# Nanobody substitutions against a DUF4783 protein

The target is a DUF4783 domain-containing protein from Bacteroidota.

Target sequence: MKQILTLLVVFFAYTAYSQNTEALISGLKNGSAAAVAKHFEANIELTLGKNSSAYSKQQAEAVLRNYFTKNSVKGFELKHQGTSPEGSKYLVGTLQTANGNFNTYAYGKAANGMFLVRELRIEE

Starting nanobody, numbered sequentially along the chain: QVQLQESGGGLVQPGGSLRLSCAASGSIGKILIMGWYRQAPGKQREPVAISTSSGRTDYAEPVKGRFTISRDNAQNKVYLQMNSLKPEDTAVYYCWLVQFGRDGESWGQGTQVTVSS

In silico complex, binder last:
Amino acid sequence: MKQILTLLVVFFAYTAYSQNTEALISGLKNGSAAAVAKHFEANIELTLGKNSSAYSKQQAEAVLRNYFTKNSVKGFELKHQGTSPEGSKYLVGTLQTANGNFNTYAYGKAANGMFLVRELRIEE
Amino acid sequence: QVQLQESGGGLVQPGGSLRLSCAASGSIGKILIMGWYRQAPGKQREPVAISTSSGRTDYAEPVKGRFTISRDNAQNKVYLQMNSLKPEDTAVYYCWLVQFGRDGESWGQGTQVTVSS
């Protein structure tokens, strides 16, 4: 009984961890600033083109929404992802927009079953 | 076509220090992450330290406070200052990087670090 419960807890945690990255990727694919911003930490480093700044989560959503309005998103292609020291995580891909394909990078940490983004970079 | 070359490994006594260097050359694009992994005999390769493009550094818990990563972005070099070395730090240390416009990660050939009494 206890061993079965332990295995189930590990299994659910592993499954939730995998799904967190997929939800962020889906938000990027759909050009949804709201969906992407759900993954932001309370303060996030956001780089859009040549403009880079630290924002609150709420400010970053608004800035990203304006960016997606100016760069209509067609999709997103994940190139690779990995784990950094201390269990931090990153992903690298290509955001496909009406204005071209932009290199995209997210860096963050898993917490409470969610990938929390500390840095998002979209470079033209 | 990125080549990574490590240097600075060697044999050192417990409590000693080493500085690893890594130079990136070839077709270098925008480097996002540079860092170090290590692989001890009979163990899986594990992350040690990274430096991100925004200047953020992260360290594996066993090396925190003892190792310091730094970058020379002008020369595409990354360094690992390793202080207070322990026998448990004995491993092959690999330089690695992640850049835009390339699939996957790029790896160096590795440099041996041996900490023994």

Every structure and binding outcome here is a computed prediction rather than a measurement.

## CDR3 and the target's strands

The first design makes the substitution Phe100→Leu in the nanobody's CDR3 and is predicted to bind worse than the parent sequence. Phe100 lies against the target's Val92, Asn103, Thr104, Tyr105, Arg121 and Glu123, whereas leucine reaches only Asn103 and Glu123. A broad, flat ring probably covers these strands better than a shorter, branched side chain can.

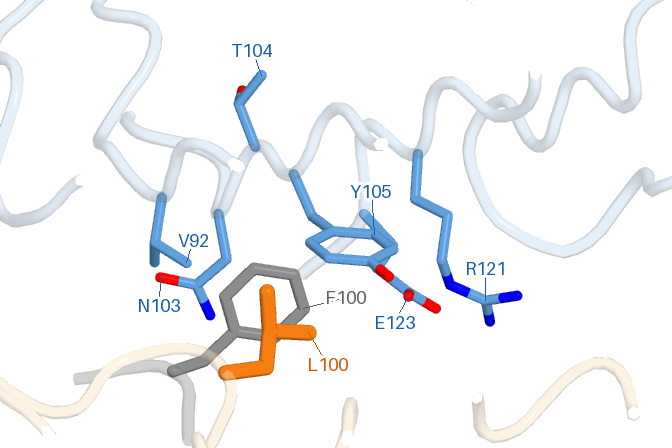
Phe100→Leu, with the old side chain in gray, the new one in orange and target residues, including Val92, Asn103 and Tyr105, in blue. In every panel, a dashed line is a polar contact in that particular model; the discussion ignores those that don't recur across predictions.

Nearby, Val98→Ser is predicted to be harmless, though it brings no gain. Valine rests against the target's His80 and Tyr90, while serine hydrogen-bonds to His80. The polar contact may make up for the lost packing. The parent sequence keeps valine.

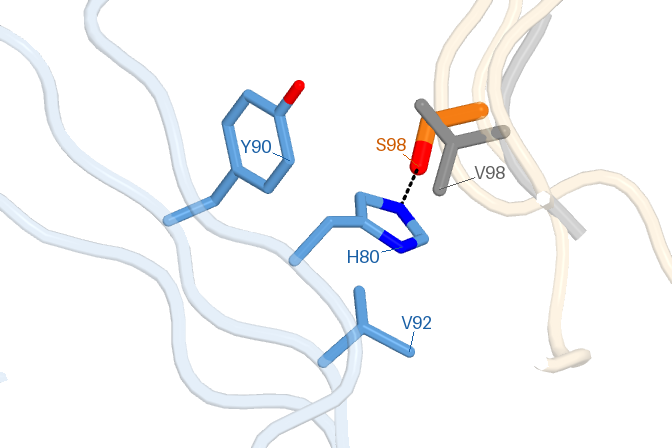
Val98→Ser beside the target's His80, Tyr90 and Val92.

With Phe100→Asn, the design scores below the parent sequence. Of the patch that the ring covers, the small amide touches only the target's Asn103. Elsewhere, the nanobody's Asp58 gains contacts with the target's Ser84 and Glu86, but its Tyr37 loses a hydrogen bond to the target's Thr83 backbone and its Ile50 leaves the target's Tyr107. As with leucine, lost coverage is the likely cost, and Phe100 stays.

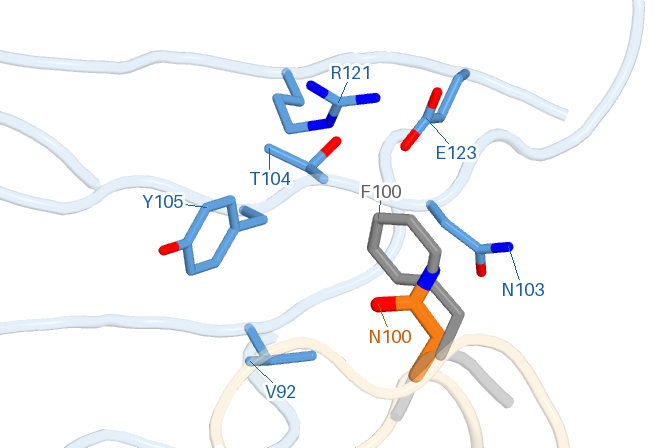
Phe100→Asn with the target's Asn103, Tyr105, Arg121 and Glu123.

## CDR2 around the target's Tyr107 and Glu119

Thr57→Ala, in CDR2, is predicted to be helpful. Neither side chain makes steady contact with the target, so the effect is presumably indirect. The nanobody's Ser53 gains a hydrogen bond to the target's Glu119, while its Leu32 loses contact with the target's Val92. A smaller residue may let the loop settle differently, although the contacts do not establish this. The design becomes the parent sequence.

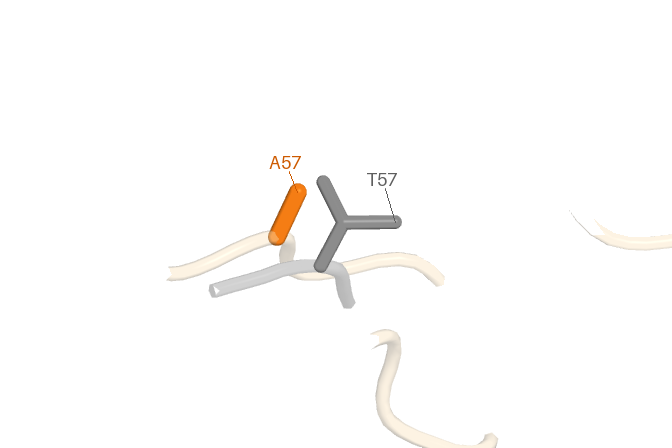
Thr57→Ala, with no target residue close enough to be drawn.

Adding Asp58→Val gives a design that is expected to be a stronger binder. Aspartate hydrogen-bonds to the target's Ser88 and Tyr107, whereas valine only grazes Pro85 and Tyr107. Along the loop, the nanobody's Thr52 gains a hydrogen bond to the target's Glu119. Its Ser53 gives up a hydrogen bond to that glutamate but now lies against the target's Tyr105 and bonds to it through the backbone.

Hydrogen bonds do not always repay the cost of stripping water from a charged group, and in the starting design Asp58 also sits near the target's like-charged Glu86. Removing the charge, reseating the loop or both could explain the gain. Val58 joins Ala57 in the parent sequence.

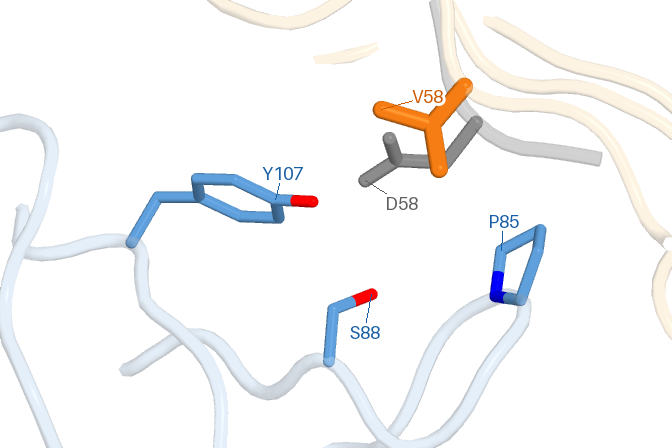
Asp58→Val near the target's Pro85, Ser88 and Tyr107.

Thr52→Gly makes the nanobody far less likely to bind, by the model. Threonine leans on the target's Tyr107 and hydrogen-bonds to Glu119, and glycine has no side chain for either job. The variant yields no reliable bound structure, so lost contacts and a floppier loop are only plausible explanations. Thr52 is retained.

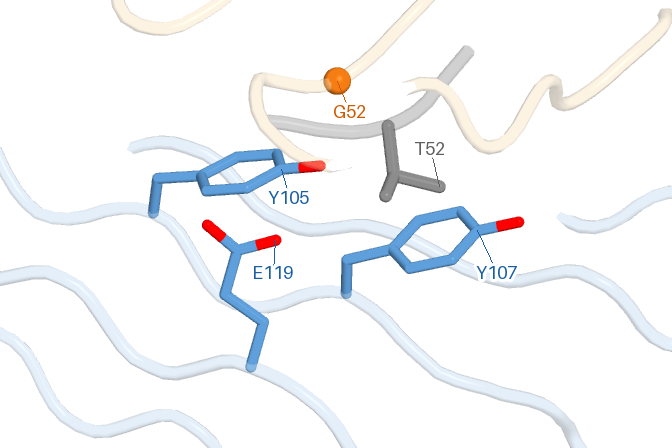
Thr52→Gly with the target's Tyr105, Tyr107 and Glu119.

The substitution Ser54→His is predicted to be harmful. Serine fits against the target's Glu45 and Glu119, bonding to Glu119 through both side chain and backbone. Histidine still hydrogen-bonds to Glu119 but loses the backbone bond and the close packing, which suggests that its ring is too bulky. In the framework, the nanobody's Lys64 loses its salt bridge to the target's Glu86, while its Glu61 gains a backbone hydrogen bond there. The substitution is dropped.

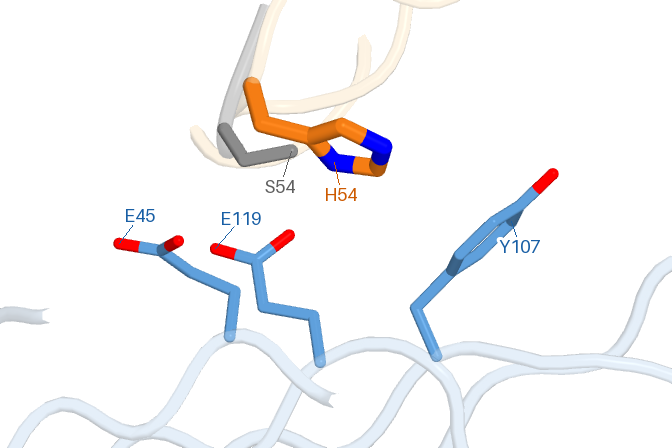
Ser54→His beside the target's Glu45, Tyr107 and Glu119.

A design carrying Arg56→Val scores far below the parent sequence. Arginine lies along the target's Arg118, despite their like charges, and forms a salt bridge with Glu119. Valine is short and uncharged, and merely brushes Arg118. The nanobody also loses the backbone bond from Ser53 to the target's Tyr105 and the salt bridge from Lys64 to the target's Glu86. Arg56, which stays, seems to steady more than its immediate surroundings.

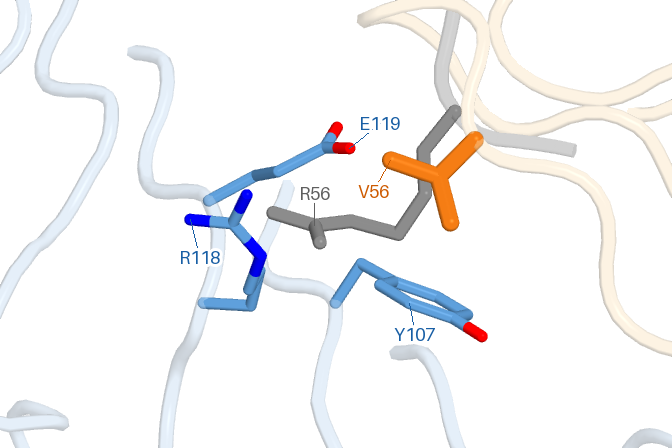
Arg56→Val with the target's Tyr107, Arg118 and Glu119.

## The tip of CDR3

Gly101→Lys is predicted to bind much worse. Gly101 has no lasting contact with the target, and the model cannot place the lysine variant with confidence, so contacts do not explain the result. Glycine can adopt backbone angles that other residues resist, and the loop may need this to position the neighboring Phe100. The parent sequence is unchanged.

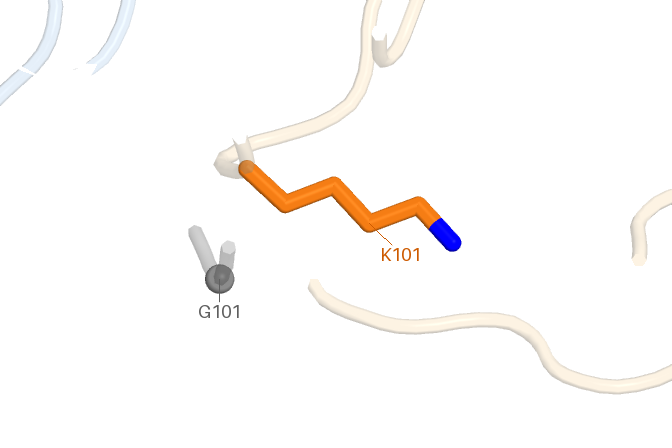
Gly101→Lys, with no target residue near enough to be shown.

Phe100→Tyr scores above the parent sequence. In that parent, phenylalanine covers the target's Val92, Asn103, Thr104, Tyr105 and Arg121. Tyrosine keeps this footprint except for Arg121, and it also touches and hydrogen-bonds to Glu123. The nanobody's Arg102 gains a salt bridge to the target's Glu77, though it comes near the like-charged Lys79, and its Ser53 loses a hydrogen bond to the target's Arg121.

Taken with leucine and asparagine, this suggests that the ring supplies the packing and that a hydroxyl helps because an acid lies within reach. Tyr100 is carried forward with Ala57 and Val58.

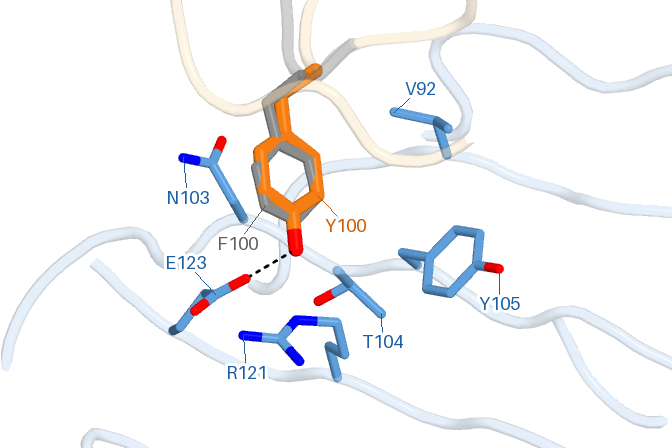
Phe100→Tyr with the target's Val92, Asn103, Tyr105 and Glu123.

## CDR2 and the charged patch around the target's Glu119

With Arg56→Asn, the nanobody is expected to be a much weaker binder, and no dependable complex emerges. Asparagine is polar, but it has neither the length that lets arginine lie along the target's Arg118 nor the charge for a salt bridge with Glu119. Polarity alone appears insufficient, so arginine remains.

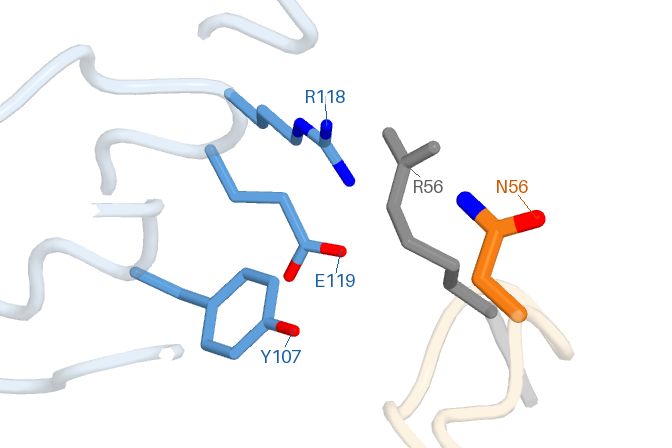
Arg56→Asn, laid onto the earlier design's pose, with the target's Tyr107, Arg118 and Glu119.

Ser54→Lys leaves the design less likely to bind, by the model. A positive charge might seem suited to the target's Glu45 and Glu119, but lysine gives up serine's contacts with them. It instead hydrogen-bonds to the target's Ser52 and approaches the target's positively charged Arg121. The nanobody's Thr52 also loses its bond to Glu119, and its Ser53 loses hold of the target's Tyr105. As with histidine, a large side chain seems to disturb the loop's fit, and the substitution is set aside.

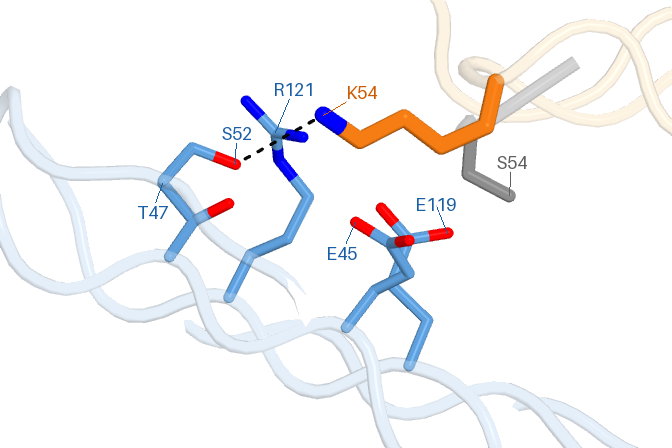
Ser54→Lys among the target's Glu45, Ser52, Glu119 and Arg121.

The design with Thr52→Asn is predicted to bind far worse than the parent sequence. Asparagine still rests on the target's Tyr107 but lacks threonine's hydrogen bond to Glu119. The nanobody's Ser53 and Ser54 lose their backbone bonds to Glu119 too, and Ser53 loses the one to the target's Tyr105. Considering glycine as well, threonine's compact shape and hydroxyl probably hold the loop against the target. Thr52 is kept.

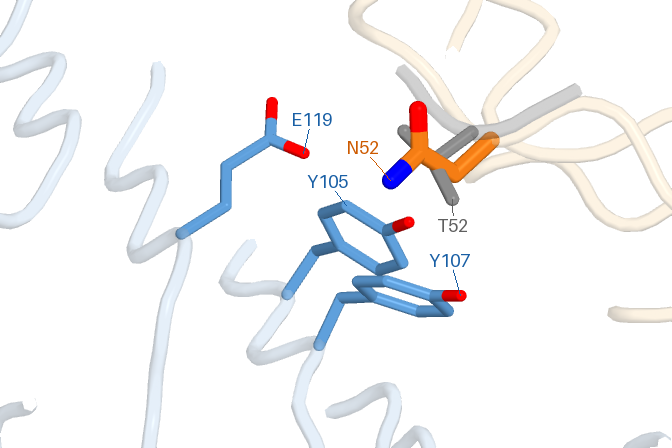
Thr52→Asn beside the target's Tyr105, Tyr107 and Glu119.

Arg56→Pro is predicted to be very harmful, and the model finds no convincing way to dock the variant. Proline cannot reproduce arginine's salt bridge to the target's Glu119 or its reach along Arg118. Its rigid backbone could add to the damage, but valine and asparagine also fare badly, so the loss of arginine is the simpler explanation. Proline is not adopted.

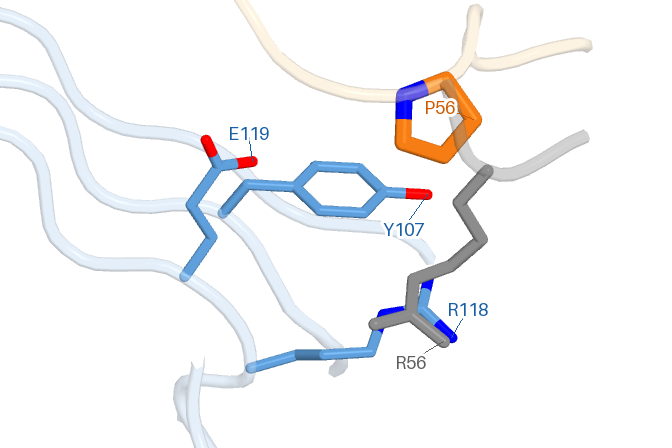
Arg56→Pro with the target's Tyr107, Arg118 and Glu119.

Ser54→Gly scores about level with the parent sequence. Glycine gives up serine's packing on the target's Glu45 and Glu119 and its side-chain hydrogen bond, but keeps the backbone bond to Glu119. Elsewhere, the nanobody's Ile50 slips off the target's Tyr107 and its Ser53 loses a backbone bond to Glu119. Histidine and lysine both lose the backbone bond at position 54, so small size and backbone placement seem to matter more than the hydroxyl. With no gain predicted, serine stays.

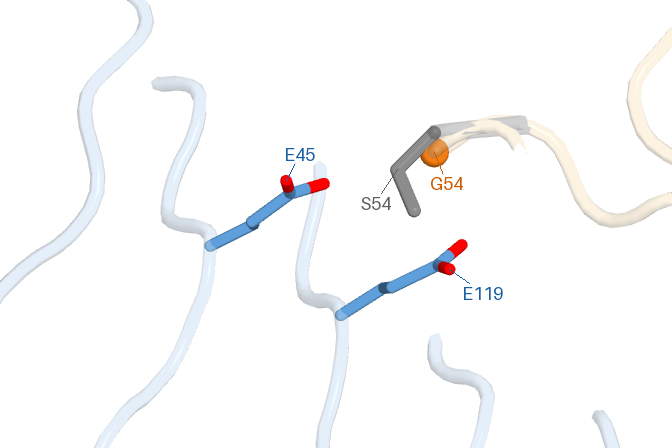
Ser54→Gly next to the target's Glu45 and Glu119.

## The whole interface

The best design carries Thr57→Ala, Asp58→Val and Phe100→Tyr. It is predicted to bind far better than the starting nanobody, and its interface is modelled with confidence.

Final sequence: QVQLQESGGGLVQPGGSLRLSCAASGSIGKILIMGWYRQAPGKQREPVAISTSSGRAVYAEPVKGRFTISRDNAQNKVYLQMNSLKPEDTAVYYCWLVQYGRDGESWGQGTQVTVSS

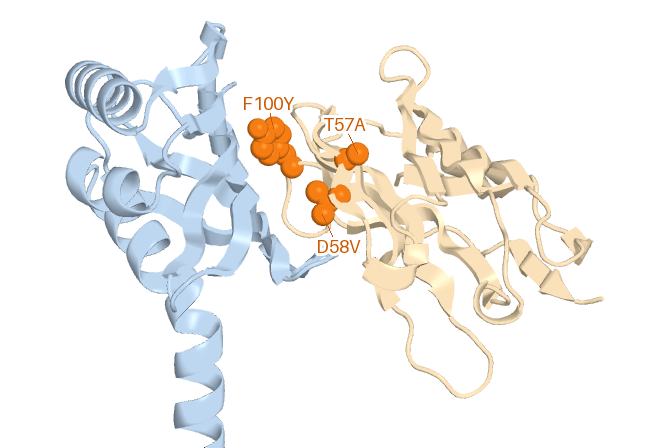
The final complex, with the target in pale blue, the nanobody in pale orange and the side chains that differ from the start as orange spheres.

Against this target, the predictions favor an aromatic ring at nanobody position 100, spread over the target's Val92, Asn103, Thr104 and Tyr105. Tyrosine, which also bonds to Glu123, does best of those tried. In CDR2, they favor a cluster around the target's Glu119: threonine at 52 for packing and a hydrogen bond, a small residue at 54 whose backbone can approach, and arginine at 56 for a salt bridge. Alanine is preferred to threonine at 57 and neutral valine to aspartate at 58, while 98 accepts valine or serine. The nanobody's Ile33 and Trp96 rest on the target's Tyr90 and its Pro47 and Ile50 on the target's Pro85, but these positions are untested.

The predictions argue against smaller, nonaromatic residues at 100, bulky ones at 54, replacing Thr52 or Arg56, and putting lysine in place of Gly101, even though that glycine makes no steady contact with the target.